# Antibody Fv recognition of a Rieske 2Fe-2S domain-containing protein

The target is a Rieske 2Fe-2S domain-containing protein from Euryarchaeota.

Target sequence: MREKIIGRIEDFPEGRGTGVKLGGLKIAVFNIDGKLYAIHDSCPHKHAPLHESGTNRYNSEKCGGTFLGEIDLELKMIKCPWHGLRFDLETGESPVLKRKIPVYNVVVREDGEVAVVV

Starting Fv, with heavy (HC) and light (LC) chains each numbered sequentially: VH: QVQLQQSGPELVRPGASVKISCKASGYFFANDPMNWVKQRPGQGLEWIGWIDPYSGKTKYNEKFKGKATLTVDKSSSTAFMQLSSLTSEDSAVYFCATTLRWGADYWGQGTTVTVSS VL: DIVMTQAAFSNPVTLGTSASISCRSSKSLLDYAGNIRLYWYLQRPGQSPQLLIYRLSNRYSGVPDRFSGSGSGTDFALRISRVEAEDVGVYYCGQDLRNTTTFGTGTKLELK

Predicted structure:
């Protein structure tokens, strides 16, 4: 496994999800209280872009508009903006789905570069 | 049809404990935290805390630490709140509420606890 | 802790006229993602609270469009146009920033 640079710490605002691409791989990065969490940026249910969890967006046309995306800072979980399924940012597990989302270790270097271990 | 069905009224003595329940149906119980809210007669709403049925993690309003204990039984889709060392100030209606979609968008019917001095 | 402040009573209203209910927070309710985490609830006599407005201005499913939420900074309002008899009750504002909930003290809406 190798470290691959995905940006700088300033690119990942606290309390938000940020989408990045690493080749063909889509990664969602969440900054919670200064710690970065990286998961695959696609909900296994209907492929919702998980980096959009916790945004001010409502996308009623894709999922009937009944759910808000959420970043749960206390539980370290996200809520999918399309169907409200929850995922643990540390394990990739869902309380509901049997499948995990791939999670990636994040390295923040002393100079502020951010890498994922793939 | 999401429903939160709470246990019936309780009449208890000062110094005792009581445990009230909130049975959930119509959604995946483990997907969302359960909140508890206190309302004294003629008074407003006071948040007690929440429990996440998935992780078992809790968060409490500081006023209720040591007073309330939140637990769940996932196999029965039921949340519980125990109130200890009861005083007359604990006489209230207690609601469970979930944040399934939009904040606290589903509420139980309330459980009246009466502490007779 | 974030304190939510409401007056105990609104001015009594005549059916079919408008009412406005104010709420003030002790701190900003803006989260890092840009949501204003303000909520409005109605509790009718003898009932559980029900959600009306979420995240400042969004009507909950089934809530009539005569209910609207607004505000900026720490000052918020719920407006009810064309007040109906079923609107009588106590209105609570609430916030849930950082998974900690605080309710306002409630404002009773009364008819003349």
């Amino acid at each position: 496994m190798r470290e691959k640079i995905i940006g700088r710490i300033e690119d990942f605002p606290e309390g938000r999800g940020t989408g990045v691409k690493l080749g063909g791989l889509k990664i969602a990065v969440f900054n919670i209280d200064g710690k970065l969490y990286a998961i695959h940026d696609s909900c296994p249910h209907k492929h919702a872009p998980l980096h959009e969890s916790g945004t001010n967006r409502y996308n009623s046309e894709k999922c009937g508009g009944t759910f808000l995306g959420e970043i749960d800072l206390e539980l370290k979980m996200i809520k999918c903006p399309w169907h409200g399924l929850r995922f643990d940012l540390e394990t990739g597990e869902s309380p509901v789905l049997k499948r995990k989302i791939p999670v990636y270790n994040v390295v923040v270097r002393e100079d502020g570069e951010v890498a994922v271990v793939v | 049809q999401v429903q939160l069905q709470q246990s019936g009224p309780e009449l208890v003595r000062p110094g005792a404990s009581v445990k009230i329940s909130c049975k959930a149906s119509g959604y995946f119980f483990a997907n969302d935290p359960m909140n508890w809210v206190k309302q004294r007669p003629g008074q407003g709403l006071e948040w007690i805390g929440w429990i996440d049925p998935y992780s078992g993690k809790t968060k409490y309003n500081e006023k209720f630490k040591g007073k309330a204990t939140l637990t769940v039984d996932k196999s029965s889709s039921t949340a519980f709140m125990q109130l200890s060392s009861l005083t007359s100030e604990d006489s209230a209606v207690y609601f469970c509420a979930t944040t399934l979609r939009w904040g606290a968008d589903y509420w139980g019917q309330g459980t009246t606890v009466t502490v007779s001095s | 802790d974030i304190v939510m402040t409401q007056a105990a009573f609104s001015n009594p209203v005549t059916l079919g006229t408008s009412a406005s209910i104010s709420c003030r927070s002790s701190k900003s309710l803006l989260d890092y993602a840009g949501n204003i985490r303000l909520y409005w609830y109605l509790q009718r006599p003898g009932q559980s609270p029900q959600l009306l407005i979420y995240r400042l201005s969004n009507r909950y499913s089934g809530v009539p469009d005569r209910f609207s939420g607004s505000g900026s900074g720490t000052d918020f309002a719920l407006r009810i146009s064309r007040v109906e008899a079923e609107d009588v009750g106590v209105y609570y504002c609430g916030q849930d920033l950082r998974n900690t909930t605080t309710f306002g003290t409630g404002t009773k809406l009364e008819l003349k």

All structures and effects on binding are computed predictions, not measurements.

## Step 1: LC Asn99→Ser

The binder with LC Asn99→Ser is predicted to be comparable to its parent, the starting design. In CDR-L3, Asn99 hydrogen-bonds to target Asp72 and rests against Glu74. The shorter serine keeps only the Glu74 contact, so the hydrogen bond appears dispensable. The parent is retained.

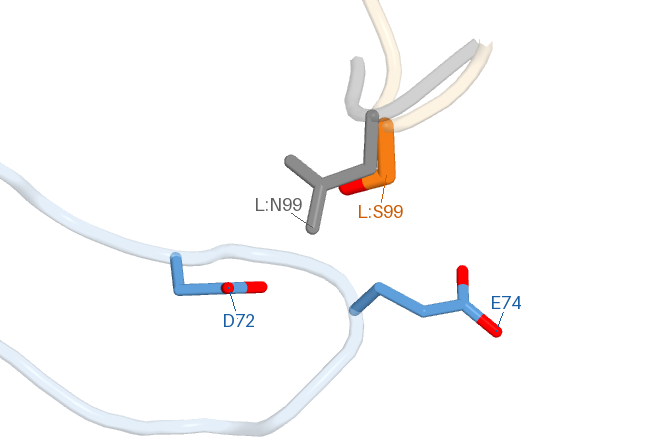
LC Asn99→Ser beside target Asp72 and Glu74, with the old side chain gray, the new one orange and target residues blue. Throughout, dashed lines are the polar contacts of just the one model drawn; the text goes by what most predictions agree on, which may be fewer bonds.

## Step 2: HC Asn31→Arg/HC Thr99→Ala/LC Asn35→Pro/LC Arg55→Ser

As a result of these mutations, predicted affinity holds. HC Arg31 trades asparagine's hydrogen bonds to the backbone of target Gly84 and Arg86 for one to His83, while HC position 99 remains marginal. LC Pro35 touches target Gly54 but cannot donate a hydrogen bond, and LC Ser55 gives up the Leu68 contact and Glu70 salt bridge. LC Arg98 newly meets target Leu73. Gains and losses may offset one another, and the parent stays.

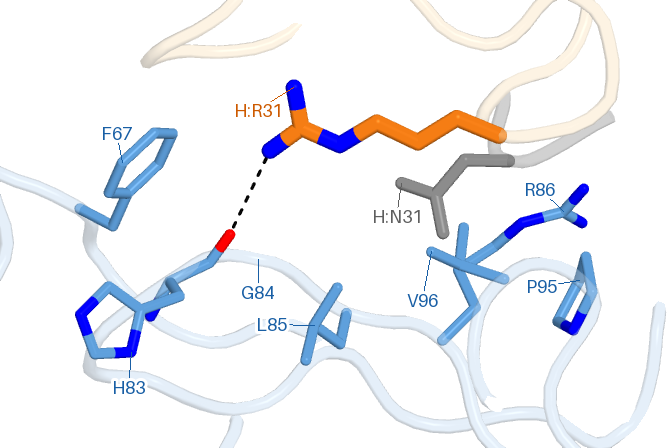
HC Asn31→Arg with target His83, Gly84, Arg86 and Val96.

## Step 3: HC Phe28→Leu

With HC Phe28→Leu, the modelled hold on the target is neither tighter nor looser. Both side chains lie against target Val96, suggesting that this CDR-H1 contact needs no aromatic ring. The mutation is not kept.

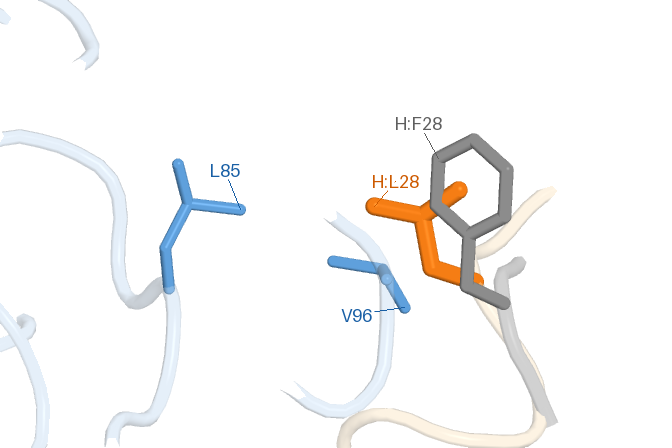
HC Phe28→Leu with target Leu85 and Val96.

## Step 4: LC Tyr32→Gly

If the binder takes on LC Tyr32→Gly, its engagement with the target is predicted to be enhanced. The tyrosine in CDR-L1 lies against target Glu14 and Gly15. Glycine surrenders those contacts but keeps the backbone hydrogen bond to Arg16. Neighboring LC Ala33 now bonds backbone to backbone with target Gly15, and LC Arg98 gains contact with Leu73 and a salt bridge to Glu74. Removing the side chain probably lets the loop settle closer to the target strand. This variant becomes the parent.

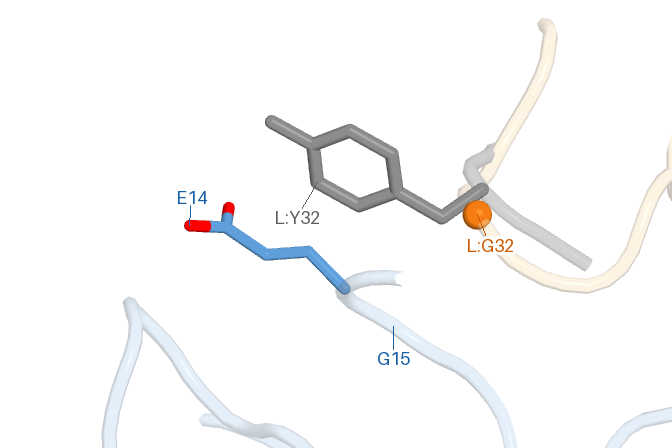
LC Tyr32→Gly with target Glu14 and Gly15.

## Step 5: LC Ala33→Asn

LC Ala33→Asn yields a binder predicted to match the parent. The backbone bond to target Gly15 disappears, while asparagine hydrogen-bonds to the Gly54 backbone and nestles against Gly54 and Thr55. The exchange seems even, and alanine stays.

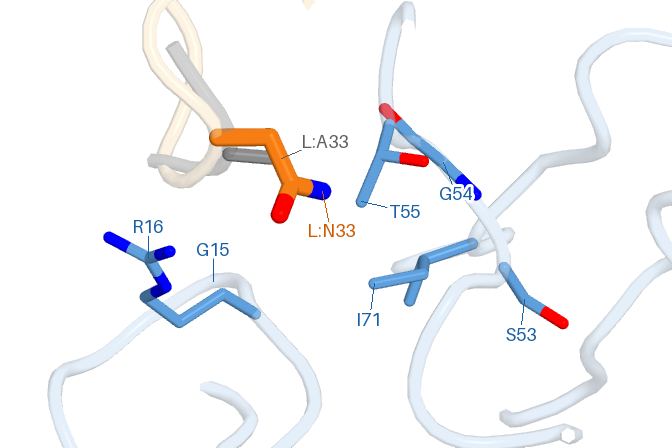
LC Ala33→Asn with target Gly15, Gly54 and Thr55.

## Step 6: LC Gly32→Ala

As a result of LC Gly32→Ala, computed affinity decreases. Alanine touches target Gly15 but loses the backbone bond to Arg16. The LC Ala33 bond to Gly15 and the LC Arg98 salt bridge to Glu74 also go, although HC Lys57 picks up Glu74. Even a methyl group appears to disturb the fit, through bulk or reduced backbone freedom. Glycine stays.

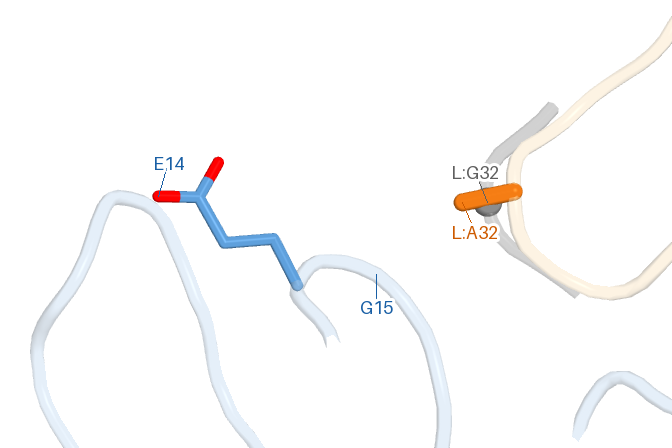
LC Gly32→Ala with target Glu14 and Gly15.

## Step 7: LC Asn35→Ser

The change LC Asn35→Ser leaves the predicted grip about the same. Serine's hydroxyl takes over the amide's hydrogen bond to the backbone of target Gly54, so either small donor seems adequate in this part of CDR-L1. The parent is unchanged.

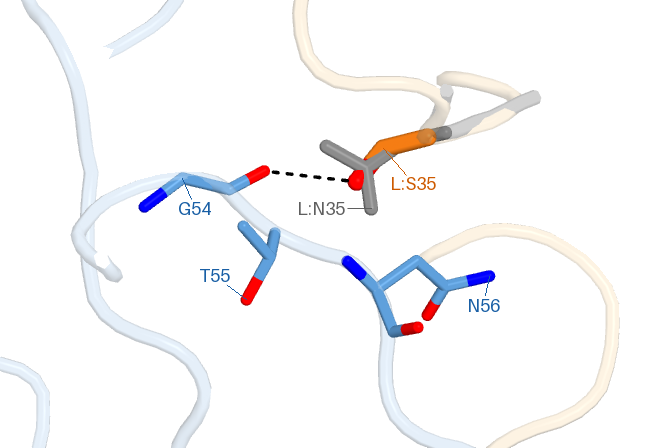
LC Asn35→Ser with target Gly54, Thr55 and Asn56.

## Step 8: HC Asp52→Gln

If the binder adopts HC Asp52→Gln, its engagement is expected to be preserved. Glutamine maintains the CDR-H2 contact with target Leu75 but, being neutral, loses the salt bridge to Arg86. HC Asp32 pairs with Arg86 instead, which may compensate. The LC Ala33 bond to target Gly15 also lapses, so that bond alone is unlikely to explain the value of LC Gly32. Aspartate is retained.

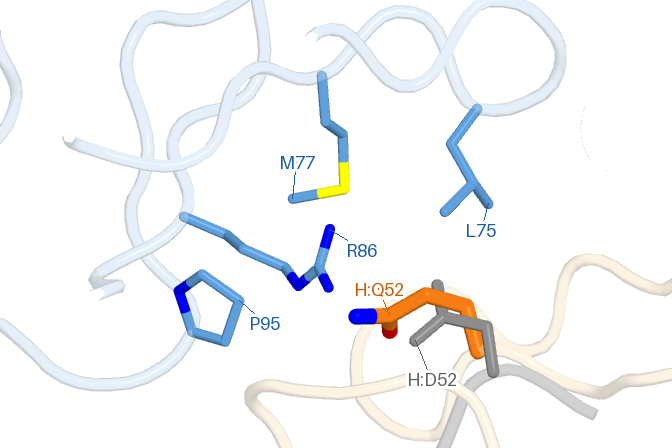
HC Asp52→Gln with target Leu75, Met77 and Arg86.

## Step 9: HC Ser55→Asp

The binder with HC Ser55→Asp is predicted to be weaker than the parent. This CDR-H2 serine only grazes target Leu75, and aspartate finds no lasting partner. So small a contact change does not explain the loss, though a carboxylate may be unwelcome near a surface bearing Glu74 and Asp88. The mutation is dropped.

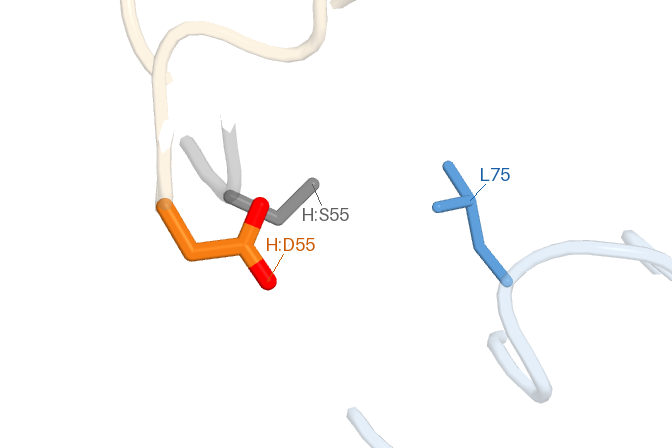
HC Ser55→Asp with target Leu75.

## Step 10: HC Gly103→Leu

Following HC Gly103→Leu, predicted affinity holds. The CDR-H3 glycine brushes target Leu68, whereas leucine makes no persistent contact, so its nonpolar surface apparently goes unused. Elsewhere, HC Tyr54 shifts its contact from target Met77 to Arg86. The parent stays.

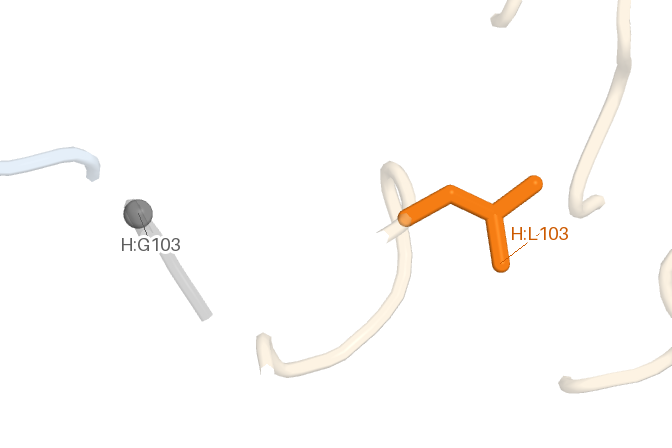
HC Gly103→Leu, with the old binder laid onto the new pose and no target residue close enough to be drawn.

## Step 11: LC Gly32→Arg

With LC Gly32→Arg, the modelled hold is looser. Arginine keeps the backbone bond to target Arg16, lies along Glu14 and Gly15, and forms a salt bridge with Glu14. However, LC Ala33 loses its bond to Gly15, and LC Arg98 loses both Leu73 and its salt bridge to target Asp33. A well-matched charge does not seem to repay the cost of a side chain here, and glycine remains.

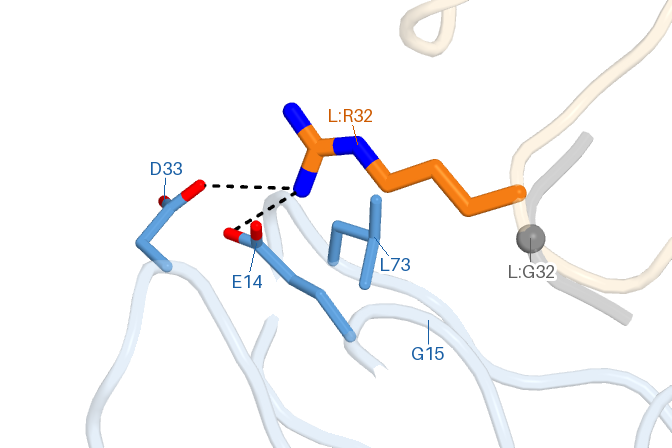
LC Gly32→Arg with target Glu14, Gly15, Asp33 and Leu73.

## Step 12: HC Asp52→Asn/HC Arg101→Phe/HC Trp102→His/LC Gly32→Ser

If the binder takes on these mutations, its engagement is predicted to be severely impaired. HC Asn52 loses the salt bridge to target Arg86. In CDR-H3, Phe101 merely skims target Phe67, where arginine met Glu70 and paired with Asp72; neither tryptophan nor histidine at 102 holds a contact in this comparison. LC Ser32 loses the backbone bond to target Arg16. Lost charge pairs and a side chain at LC position 32 are plausible causes, but they cannot be separated. The set is discarded.

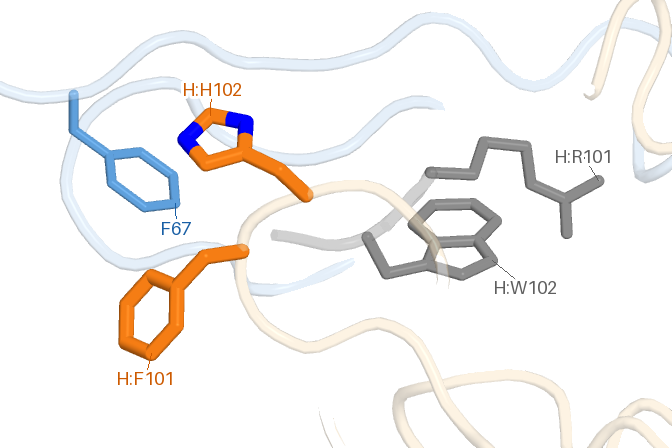
HC Trp102→His and HC Arg101→Phe with target Phe67, the old binder laid onto the new pose.

## Step 13: HC Pro33→Leu

The binder with HC Pro33→Leu is predicted to be stronger than the parent. The CDR-H1 proline sits just within reach of target Arg86. Leucine also extends toward Asp72 and Leu75, though only lightly, and HC Asn31 loses the bond from its own backbone to Arg86. These contacts do not readily explain the gain; better filling of space or a less constrained loop may contribute. This variant becomes the parent.

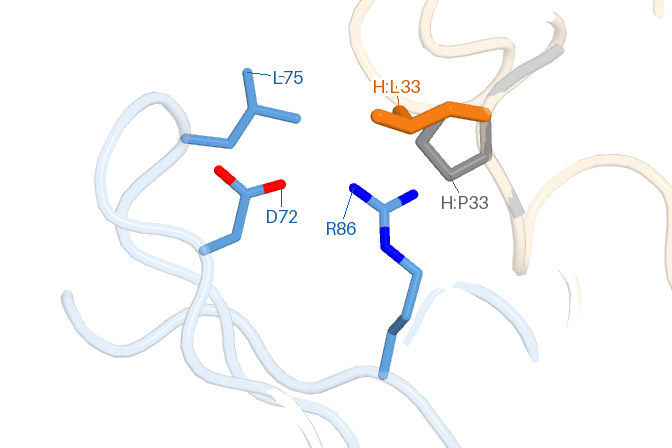
HC Pro33→Leu with target Asp72, Leu75 and Arg86.

## Step 14: HC Ala30→Lys

As a result of HC Ala30→Lys, computed affinity is essentially unchanged. This CDR-H1 position bonds to target Arg86 through its backbone, which either residue can do, and lysine adds no new contact. The parent is retained.

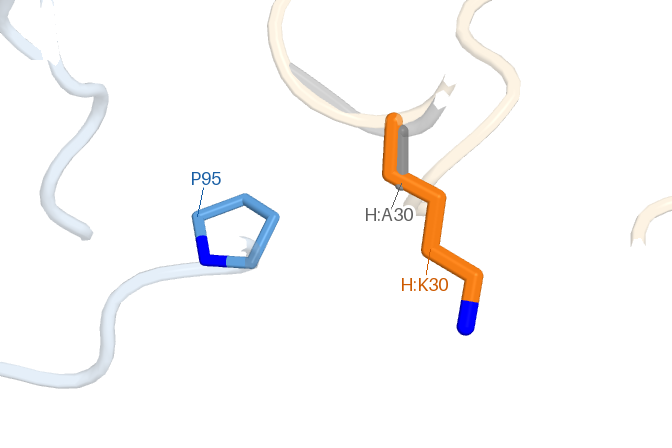
HC Ala30→Lys with target Pro95.

## Step 15: HC Phe28→Ser/HC Asn31→Asp/HC Ser55→Tyr/LC Arg98→Pro

With these changes, the predicted hold is far looser. The complex cannot be modelled reliably, so the new contacts are unknown. In the parent, HC Phe28 meets target Val96, HC Asn31 bonds to the Gly84 and Arg86 backbone, HC Ser55 grazes Leu75, and LC Arg98 pairs with Asp33 and Glu74. Aspartate cannot donate asparagine's hydrogen bonds, and proline cannot form salt bridges, but no single cause is established. The set is dropped.

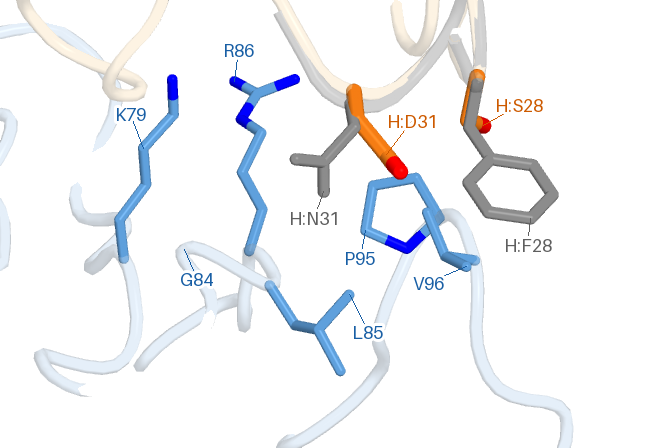
HC Asn31→Asp and HC Phe28→Ser with target Gly84, Arg86 and Val96, the variant laid onto the earlier design's pose.

## Step 16: HC Phe28→Asp

If the binder takes on HC Phe28→Asp, its modelled engagement is preserved. Aspartate still touches target Val96. Since aromatic, aliphatic and acidic residues all fare alike, the contact is probably peripheral. Phenylalanine stays.

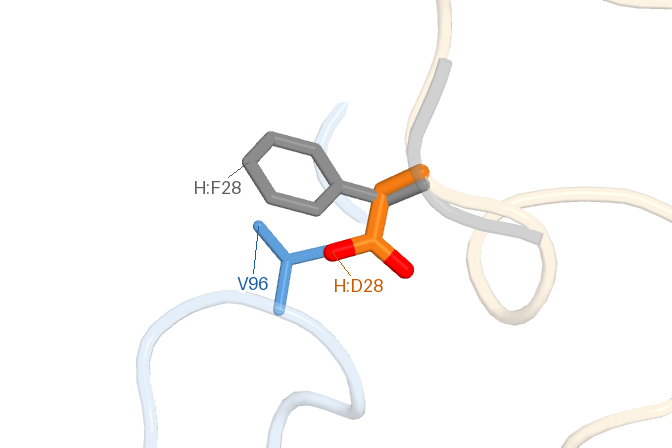
HC Phe28→Asp with target Val96.

## Step 17: HC Ala30→Lys/HC Ser55→Lys/HC Trp102→His/LC Ala33→Gly

The binder with these mutations is predicted to be stronger than the parent. HC Lys55 reaches much farther than serine, lying against target Met77, bonding to the Leu75 backbone and forming a salt bridge with Asp88. Where tryptophan only brushed target Phe67 and Leu68, HC His102 fits against Thr66 and Leu68 and bonds to the Phe67 backbone. HC Lys30 adds contact with target Pro95. LC Gly33 makes only light contacts, and the CDR-L1 backbone bonds to target Gly15 and Arg16 are lost.

No mutation can claim the gain alone: Lys30 is neutral by itself, and His102 also appears in the much weaker variant of step 12. The benefit of Lys55 is an inference, though consistent with the penalty for aspartate there. The whole set is carried forward.

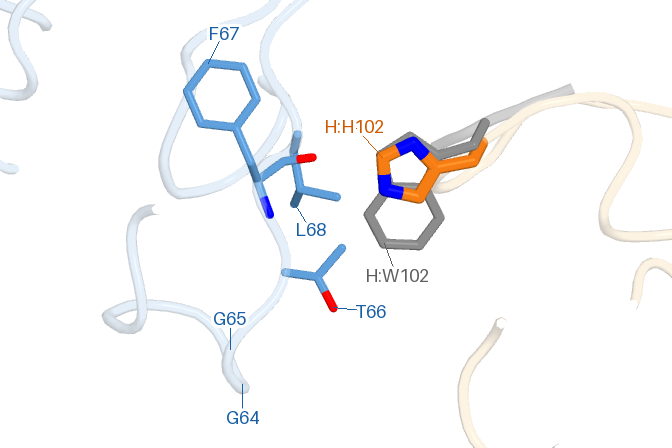
HC Trp102→His with target Thr66, Phe67 and Leu68.

## The resulting design

The step 17 variant is the best overall, with a confidently modelled interface and far stronger predicted binding than the starting Fv. It carries HC Ala30→Lys/Pro33→Leu/Ser55→Lys/Trp102→His and LC Tyr32→Gly/Ala33→Gly.

Final sequence: VH: QVQLQQSGPELVRPGASVKISCKASGYFFKNDLMNWVKQRPGQGLEWIGWIDPYKGKTKYNEKFKGKATLTVDKSSSTAFMQLSSLTSEDSAVYFCATTLRHGADYWGQGTTVTVSS VL: DIVMTQAAFSNPVTLGTSASISCRSSKSLLDGGGNIRLYWYLQRPGQSPQLLIYRLSNRYSGVPDRFSGSGSGTDFALRISRVEAEDVGVYYCGQDLRNTTTFGTGTKLELK

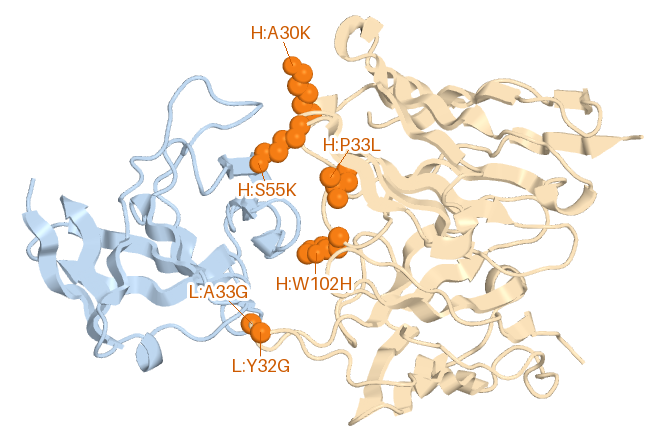
The final complex, with the target pale blue, the binder pale orange and side chains that differ from the start as orange spheres.

## What the target wants from a binder

The predictions favor charge complementarity across the interface. LC Arg37 and Arg55 face target Glu70, LC Arg98 faces Asp33 and Glu74, and HC Lys59 and Lys55 face Glu74 and Asp88, respectively. HC Asp32 and Asp52 answer target Lys79 and Arg86. Most of these pairs are untested individually, and HC Asp52 is replaceable by glutamine.

Nonpolar contact centers on target Leu75, Met77 and Pro95, covered by the aromatic HC Trp50 and Tyr54, and on Leu68, covered by CDR-H3. Hydrogen-bonding side chains at HC 31, HC 102 and LC 35 suit the target's exposed backbone.

The clearest single preferences are glycine at LC 32 and leucine over proline at HC 33, while HC 28 and LC 99 appear tolerant. The predictions argue against a side chain at LC 32, even one that gains a salt bridge, and against aspartate at HC 55. More tentatively, they discourage removing HC Arg101 or LC Arg98, each lost only alongside other mutations in a much weaker design.